Q: How does a binder grip a small greasy patch with charges all around it? That is the problem posed by this site on an acyl carrier protein from Fibrobacterota.

The target sequence is: MDLPSDEQLLERVQNVAIEILKVKREEVTSGAKFIDDLGADSLDKVTLLMALEDEFKESISDEEAKELTTVGSTVDFIKRKIGGIKQ

The starting binder, a nanobody, is: QVQLVESGGGSVQAGGSLRLSCAASGSDFILAPSGWYRQAPGKQRELVAAILSGGETIYADFVKGRFTISRDNAKNTVYLQMNSLKPEDTAVYYCKAFIYLGIPRRKLDDYWGQGTQVTVSS

This is the structural model for those sequences.
């Protein structure tokens, strides 16, 4: 399995956020908060999580979802999830 | 090529009930998370209720218990049952749905209905 670079992971997360939230790429900085900065409501957030699962082929539990508050924390989570071996 | 068509709005007296419907039509699509929003004059549009792909529901605090969101997957229709209506519920109600286009699912996008007026008289 090819592991994407940090830049590739960030770009893929940004693309998902832009598609779901209809925001501009320059707004989707690593520190941007989905709710407070990018205007996501509850429907947007659950849809964003679903789209991330589809993009990265990884499951995200409700508990894990609580740590996905920013673009950067989401990239960090995906990096750990893809880089780990799960049974 | 997906359209959302809302129906069921109208005028009722306080304490009354209405059932809103949001039917998705088109070909080669699958409904994903969907919800109802409302916008009263001079106010920002706000989420009222949402239903996830697996059937889990989310309600705004002030409408929980009076409204029920549901979905009929066979009809691609989302419903909002509104009971015990209050004058403060007066608003245009909008359906929003995220939809997978194509088979297999190739693109996820969001769609809005045109809105349906709900008016609750005291």
């Amino acid at each position: 399995m090819d592991l994407p670079s940090d830049e590739q992971l960030l770009e893929r997360v940004q693309n998902v956020a832009i598609e779901i939230l209809k925001v501009k790429r320059e707004e989707v900085t690593s520190g941007a908060k989905f709710i407070d900065d990018l205007g996501a409501d509850s429907l947007d957030k659950v849809t964003l999580l679903m789209a991330l699962e589809d993009e990265f082929k990884e499951s995200i539990s409700d508990e894990e979802a609580k740590e996905l508050t920013t673009v950067g924390s989401t990239v960090d989570f995906i990096k750990r999830k893809i880089g780990g071996i799960k049974q | 090529q997906v359209q959302l068509v809302e129906s069921g709005g109208g005028s009722v007296q306080a304490g009354g009930s209405l059932r809103l419907s949001c039917a998705a039509s088109g070909s080669d699509f699958i409904l994903a998370p969907s919800g109802w929003y409302r916008q009263a004059p001079g106010k920002q549009r706000e989420l009222v209720a949402a239903i996830l792909s697996g059937g889990e529901t989310i309600y705004a605090d002030f409408v929980k218990g009076r409204f029920t969101i549901s979905r009929d997957n066979a009809k691609n229709t989302v419903y909002l049952q509104m009971n015990s209506l209050k004058p403060e519920d007066t608003a245009v109600y909008y359906c929003k749905a995220f939809i997978y286009l194509g088979i297999p699912r190739r693109k996820l996008d969001d769609y809005w209905g045109q809105g349906t007026q709900v008016t609750v008289s005291s």

A: It has to cover the nonpolar side chains while accommodating their charged neighbours. With each chain numbered sequentially, rather than by an antibody scheme, the target offers I20, L43, V46, T47 and M50 on helices, bordered by acidic E19, D41, D44 and D54 and basic K22. All the complexes discussed here are modelled, and the binding outcomes are predictions drawn from them, not measurements.

Q: Do the binder replacements P33Y and L52Y give better affinity than the starting design has?

A: No, far poorer predicted affinity. Originally, P33 in the CDR1 loop rests against target M50, and L52 in CDR2 against target V46. The mutant has no reliable placement. Two bulky rings may crowd this helix, but their effects cannot be separated.

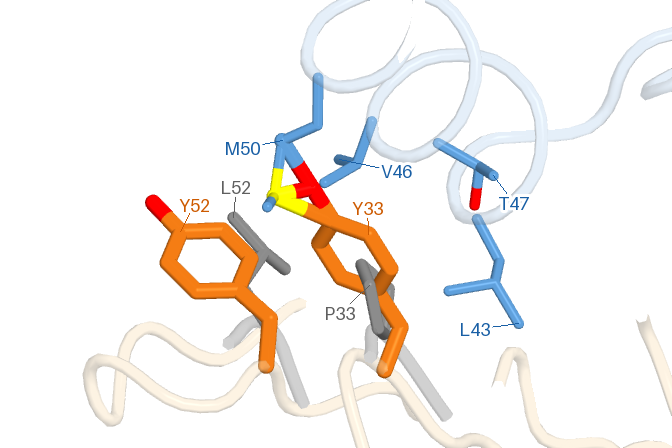
P33Y and L52Y are shown with old side chains gray, new ones orange, and target L43, V46, T47 and M50 blue. These views use one predicted model apiece and draw its polar contacts as dashes; only those that persist from model to model count as bonds in the text.

Q: Does D110G help or hurt?

A: It hurts predicted binding. D110 in CDR3 forms a salt bridge with target K22, which glycine only grazes. Binder L47 also loses target S42, though Y100 gains packing against target D54. Glycine may be costly because it gives up the charge pair and offers no side chain in return.

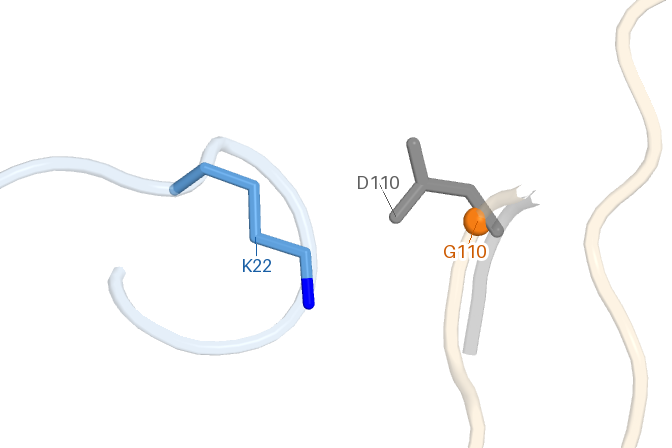
D110G is shown beside target K22.

Q: How does binding shift, if at all, with L108F?

A: It is predicted to shift sharply downward. L108 in CDR3 lies against target I20 and M50, and with phenylalanine no dependable complex emerges. Both side chains are hydrophobic, so the ring's size or shape is the likely difficulty.

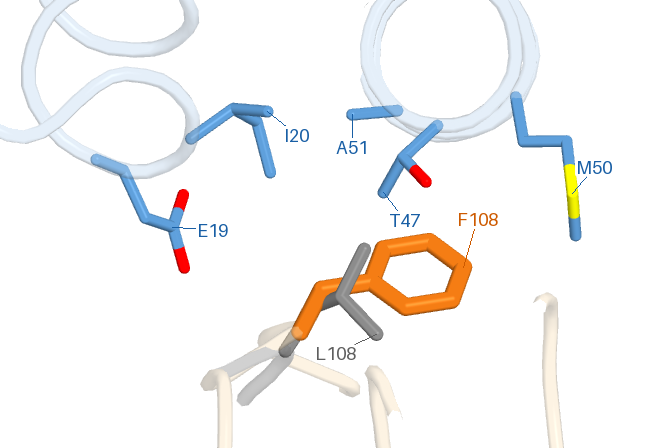
L108F is shown with target I20, T47 and M50.

Q: Would the mutant with L52M and F98I bind less well than the starting design?

A: Yes, far less well, by prediction. Binder L52 meets target V46, while F98 in CDR3 spans target I20, L43 and T47. The mutant's position is uncertain. Isoleucine may cover too little of that central surface, but methionine could contribute too.

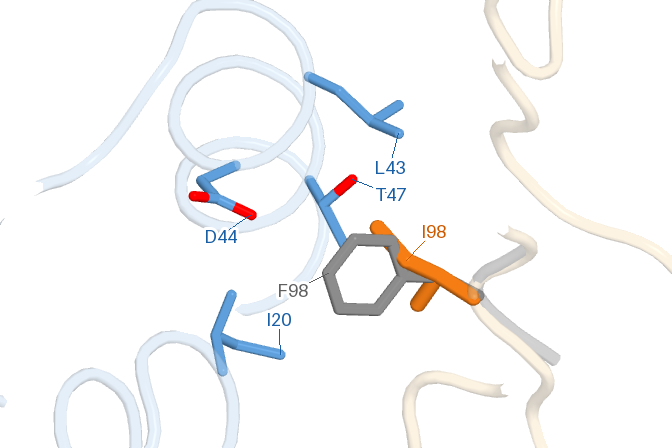
F98I is laid onto the earlier design's pose, near target I20, L43, D44 and T47.

Q: Do S53Y and L108G improve affinity?

A: No, the computed affinity is much poorer. S53 in CDR2 only skims target M50, whereas L108 covers target I20 and M50. Glycine removes that nonpolar cover and tyrosine adds bulk nearby, but without a trustworthy bound structure neither can be singled out.

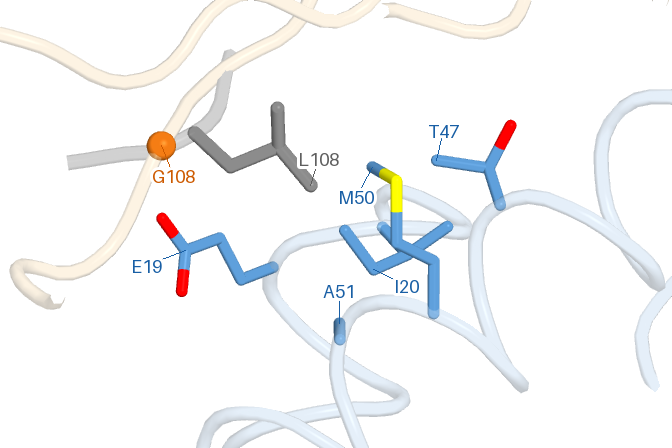
L108G appears among target I20, T47 and M50.

Q: Is S34I a help or a hindrance?

A: A hindrance, in the prediction. This CDR1 position hardly reaches target L43 with either side chain. Around it, binder L47 gains contact with L43 and binder K96 loses it. The extra bulk may disturb neighbouring residues without adding a useful contact of its own.

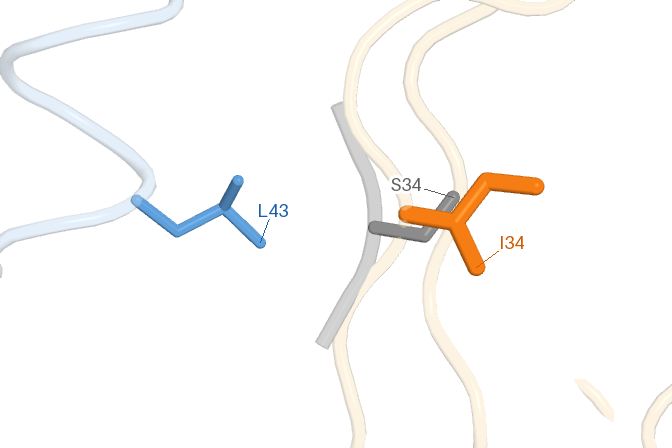
S34I is shown near target L43.

Q: Which way does binding move with P33S and Y100K?

A: Predicted binding stays about level, so the starting design remains the best design so far. S33 trades proline's contact with target M50 for a hydrogen bond to target T47. In CDR3, Y100 leans on M50 and hydrogen-bonds to target D54, whereas K100 makes a salt bridge with D54. Binder I58 picks up target V46, and L108 loses M50. The gains plausibly offset the reduced cover of M50.

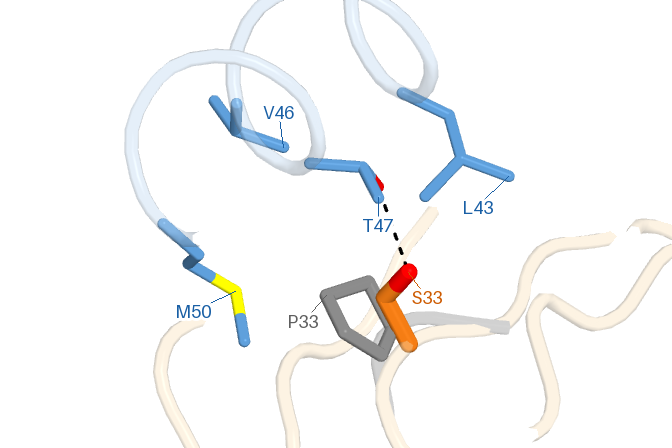
P33S is shown with target L43, V46, T47 and M50.

Q: Would the mutant with Y100W and D110P bind less well?

A: No, it is expected to bind better, and both replacements are carried forward. W100 gives up tyrosine's hydrogen bond but lays its larger ring against target M50 and D54. P110 replaces the salt bridge to target K22 with packing. The broader ring may help, as may proline's stiffening of CDR3, but the credit belongs to the pair.

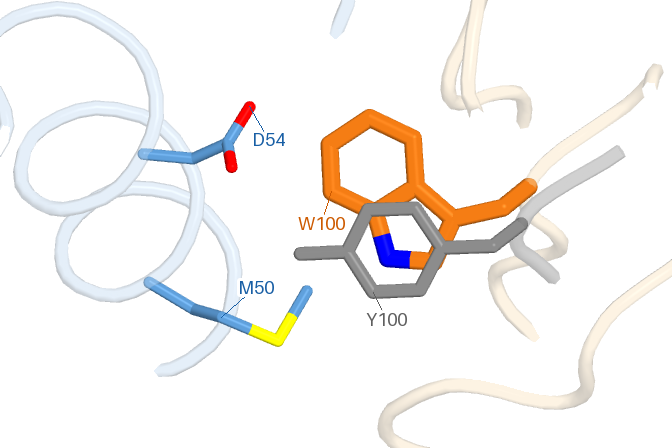
Y100W is shown beside target M50 and D54.

Q: Do P33D and D109N give better affinity than this new best design has?

A: No, far poorer predicted affinity. P33, here against target T47 and M50, becomes an aspartate that touches target L43 and hydrogen-bonds to T47. In CDR3, N109 reduces a salt bridge with target K22 to a hydrogen bond, while removing a charge near target E19. Binder Y37 gains a hydrogen bond to L43's backbone and K96 a salt bridge to target D41, but binder A50 loses L43, and W100 loses both its partners. A charge beside the hydrophobic patch may be unsettling the packing.

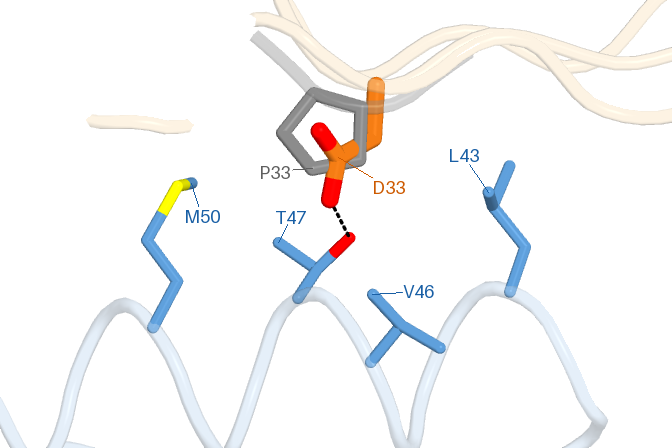
P33D appears with target L43, V46, T47 and M50.

Q: Do W100L and L108T help or hurt?

A: They hurt badly in the prediction. W100 covers target M50 and D54, while L108 contacts target I20, T47 and M50 and has a backbone hydrogen bond with target E19. The mutant cannot be placed with confidence. Shrinking both side chains probably strips too much nonpolar surface from CDR3.

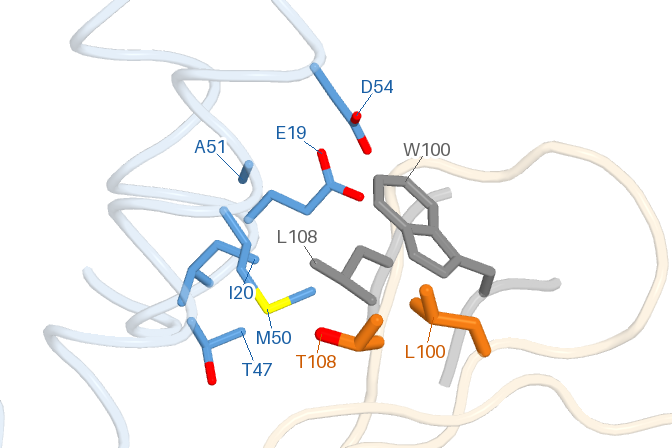
W100L and L108T are shown with target E19, I20, T47, M50 and D54.

Q: How does binding shift with G35D and L52M?

A: Steeply downward, as modelled, and the bound arrangement is unresolved. G35 in CDR1 just brushes target L43, and L52 sits against target V46. Aspartate may bring charge and bulk where neither fits, though L52M is never tested alone and may share the blame.

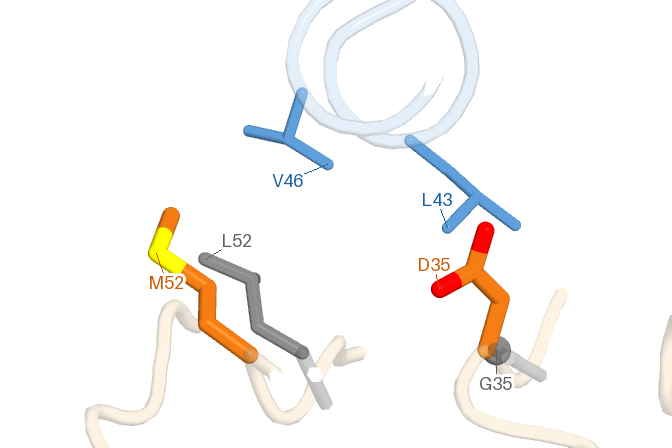
G35D and L52M are laid onto the earlier design's pose, near target L43 and V46.

Q: Would the S34M mutant bind less well than the best design so far?

A: Yes, it is predicted to bind less well. Methionine, like serine, makes only marginal contact with target L43, so the contacts do not explain the loss. Together with S34I, it suggests that a small residue suits this position.

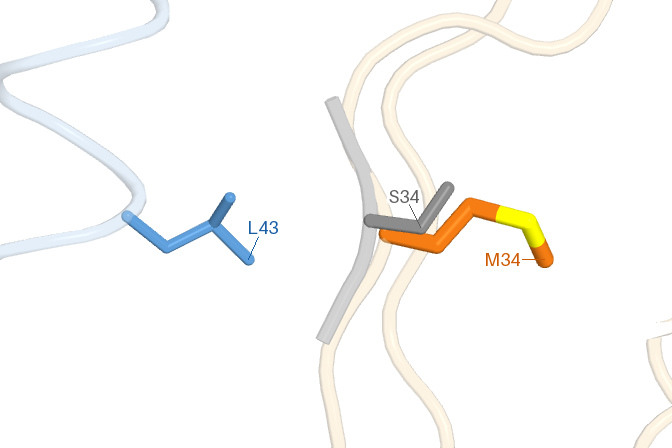
S34M is shown near target L43.

Q: Does D109S give better affinity?

A: Yes, better predicted affinity, and it is kept. D109 pairs with target K22 but also sits close to the negative charge of target E19. Serine hydrogen-bonds to E19 instead. Turning repulsion into a hydrogen bond apparently outweighs losing both the salt bridge and binder K96's contact with target L43.

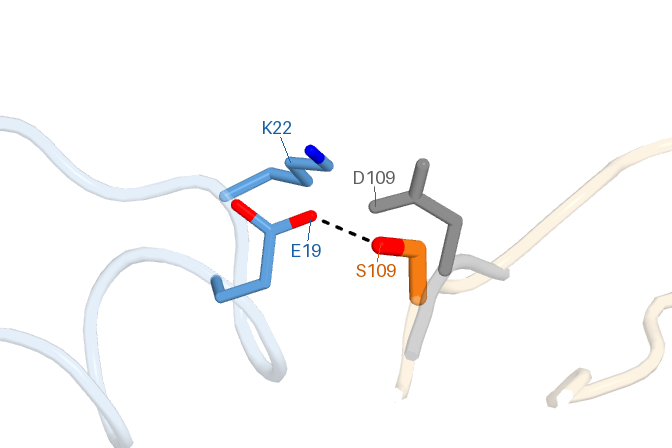
D109S is shown with target E19 and K22.

Q: Do P33N and E56G help or hurt?

A: They help predicted binding, and both join the best design so far. N33 keeps proline's contact with target M50, adds target L43 and hydrogen-bonds to target T47. Serine and aspartate make that bond too, but without the M50 contact. Position 56 in CDR2 has no lasting contact before or after, so the neutral amide is the likelier cause, although no mutant isolates it.

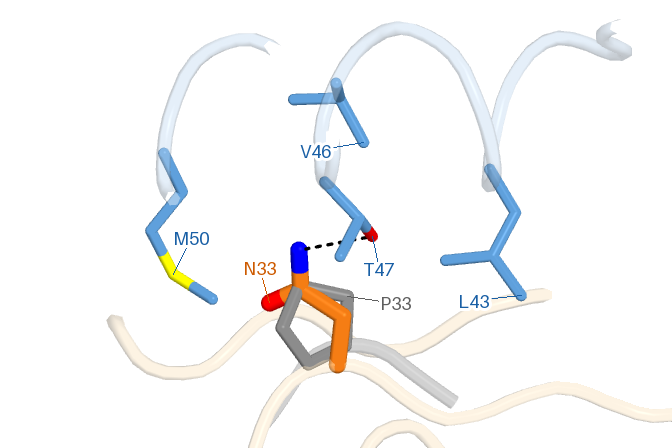
P33N is shown among target L43, V46, T47 and M50.

Q: Does binding shift at all with F98L?

A: It shifts downward in the prediction. Leucine retains target L43 and T47 but no longer reaches I20. Binder Y37 also loses L43, while W100 regains target M50. The phenyl ring seems to bridge a width of surface that leucine cannot.

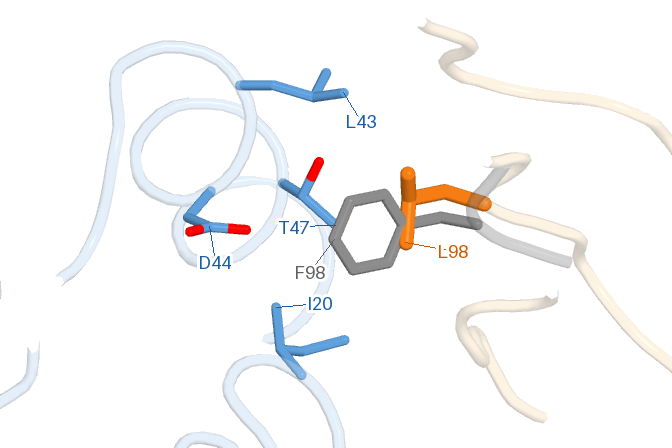
F98L appears with target I20, L43, D44 and T47.

Q: Would R105T with K107P bind less well?

A: Yes, much less well, as computed. These CDR3 residues form salt bridges, R105 with target D54 and K107 with target E19. T105 makes no consistent contact, and P107 touches E19 without pairing charges. Binder W100 also loses D54, and L108 loses target M50. The two positive charges probably help hold the loop across the acidic rim.

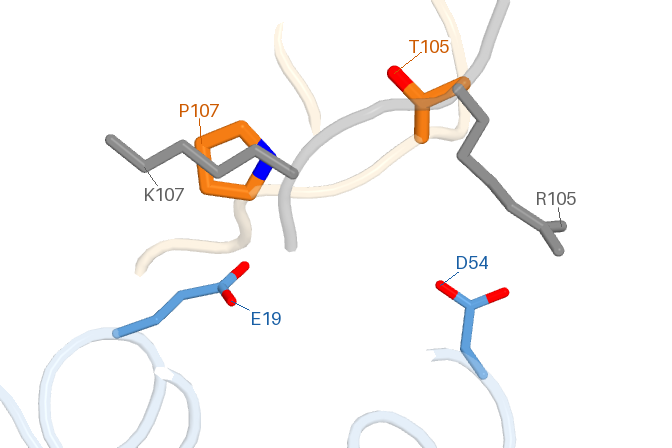
R105T and K107P are shown with target E19 and D54.

Q: Do K96Y and S109N raise affinity?

A: No, predicted affinity is far poorer, with no convincing bound arrangement. K96 in CDR3 forms a salt bridge with target D44, and S109 hydrogen-bonds to target E19. Tyrosine cannot supply that charge and asparagine may fit less well than serine, but their shares are unknown.

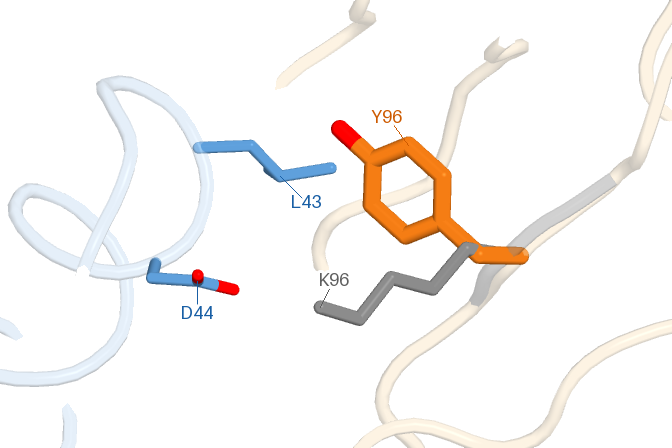
K96Y is laid onto the earlier design's pose, beside target L43 and D44.

Q: Do N33Y and F98I help or hurt?

A: They hurt predicted binding severely. Between them, N33 and F98 engage target I20, L43, T47 and M50, and the mutant has no credible placement. Each replacement also appears in an earlier pair that fares very poorly, which casts suspicion on both without separating them.

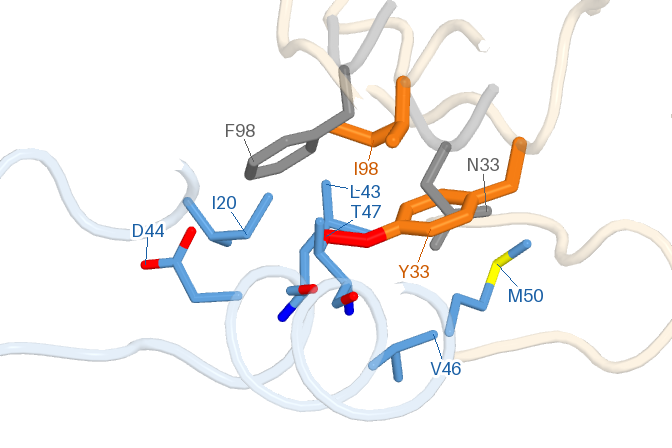
N33Y and F98I are shown with target I20, L43, T47 and M50.

Q: How does binding respond to G35D and I58F?

A: It is predicted to fall a long way, and the binder sits differently. G35 originally lies at the edge of target L43, and I58 in CDR2 against target S42. In the new arrangement, D35 pairs with target K22 while close to like-charged E19, and F58 also meets K22. As with the earlier G35D mutant, the original fit may not tolerate an acid here, though I58F could also matter.

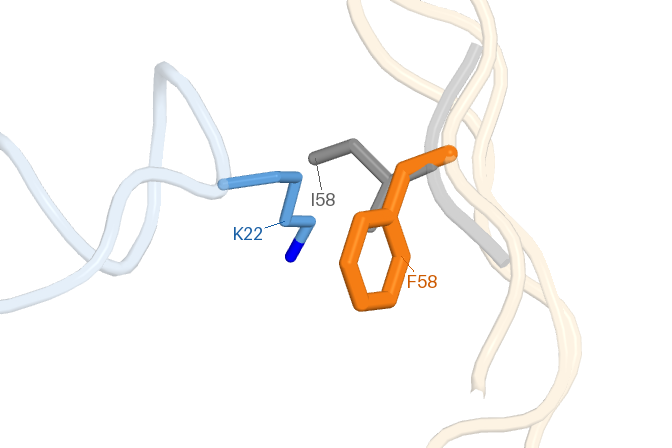
I58F is shown near target K22, with the old binder laid onto the new pose.

Q: Which design comes out best overall?

A: The one carrying P33N, E56G, Y100W, D109S and D110P. It is predicted to bind far better than the start, and its interface is modelled with confidence.

Its sequence is: QVQLVESGGGSVQAGGSLRLSCAASGSDFILANSGWYRQAPGKQRELVAAILSGGGTIYADFVKGRFTISRDNAKNTVYLQMNSLKPEDTAVYYCKAFIWLGIPRRKLSPYWGQGTQVTVSS

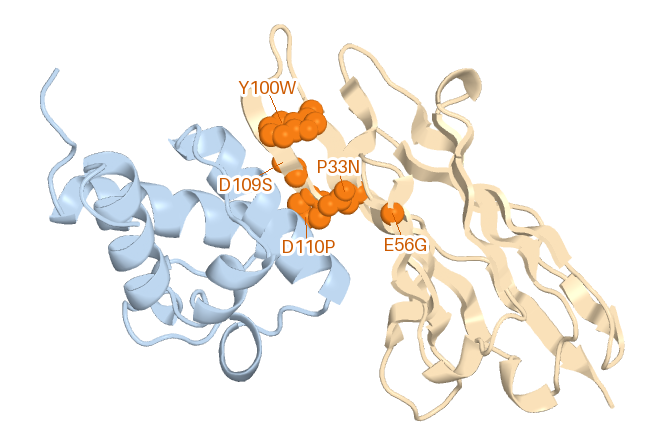
The whole final complex is shown with the target pale blue, the binder pale orange, and side chains that differ from the start as orange spheres.

Q: What does this target want from a binder?

A: The predictions favor a closely fitted hydrophobic centre. Binder F98 spans target I20, L43 and T47, and L108 covers I20, T47 and M50. Binder Y37, L47 and A50 surround target L43, while L52 and I58 meet target V46 and S42. At binder position 33, they favor a modest, neutral side chain that both packs and hydrogen-bonds to T47.

At the rim, they favor partners for the target's acids: binder K96 for D44, R105 for D54, K107 and a neutral S109 for E19, and Y37 for D41. A broad ring at 100 against target D54 and a proline at 110 against target K22 are favored together.

The clearest things to avoid are a smaller side chain at 98, phenylalanine at 108, added bulk at 34, an acid at 109 and glycine at 110. Acids at 33 or 35, tyrosine at 33, a smaller residue at 108 and removal of CDR3's salt-bridging positive charges also look unfavorable, though that evidence comes only from paired replacements.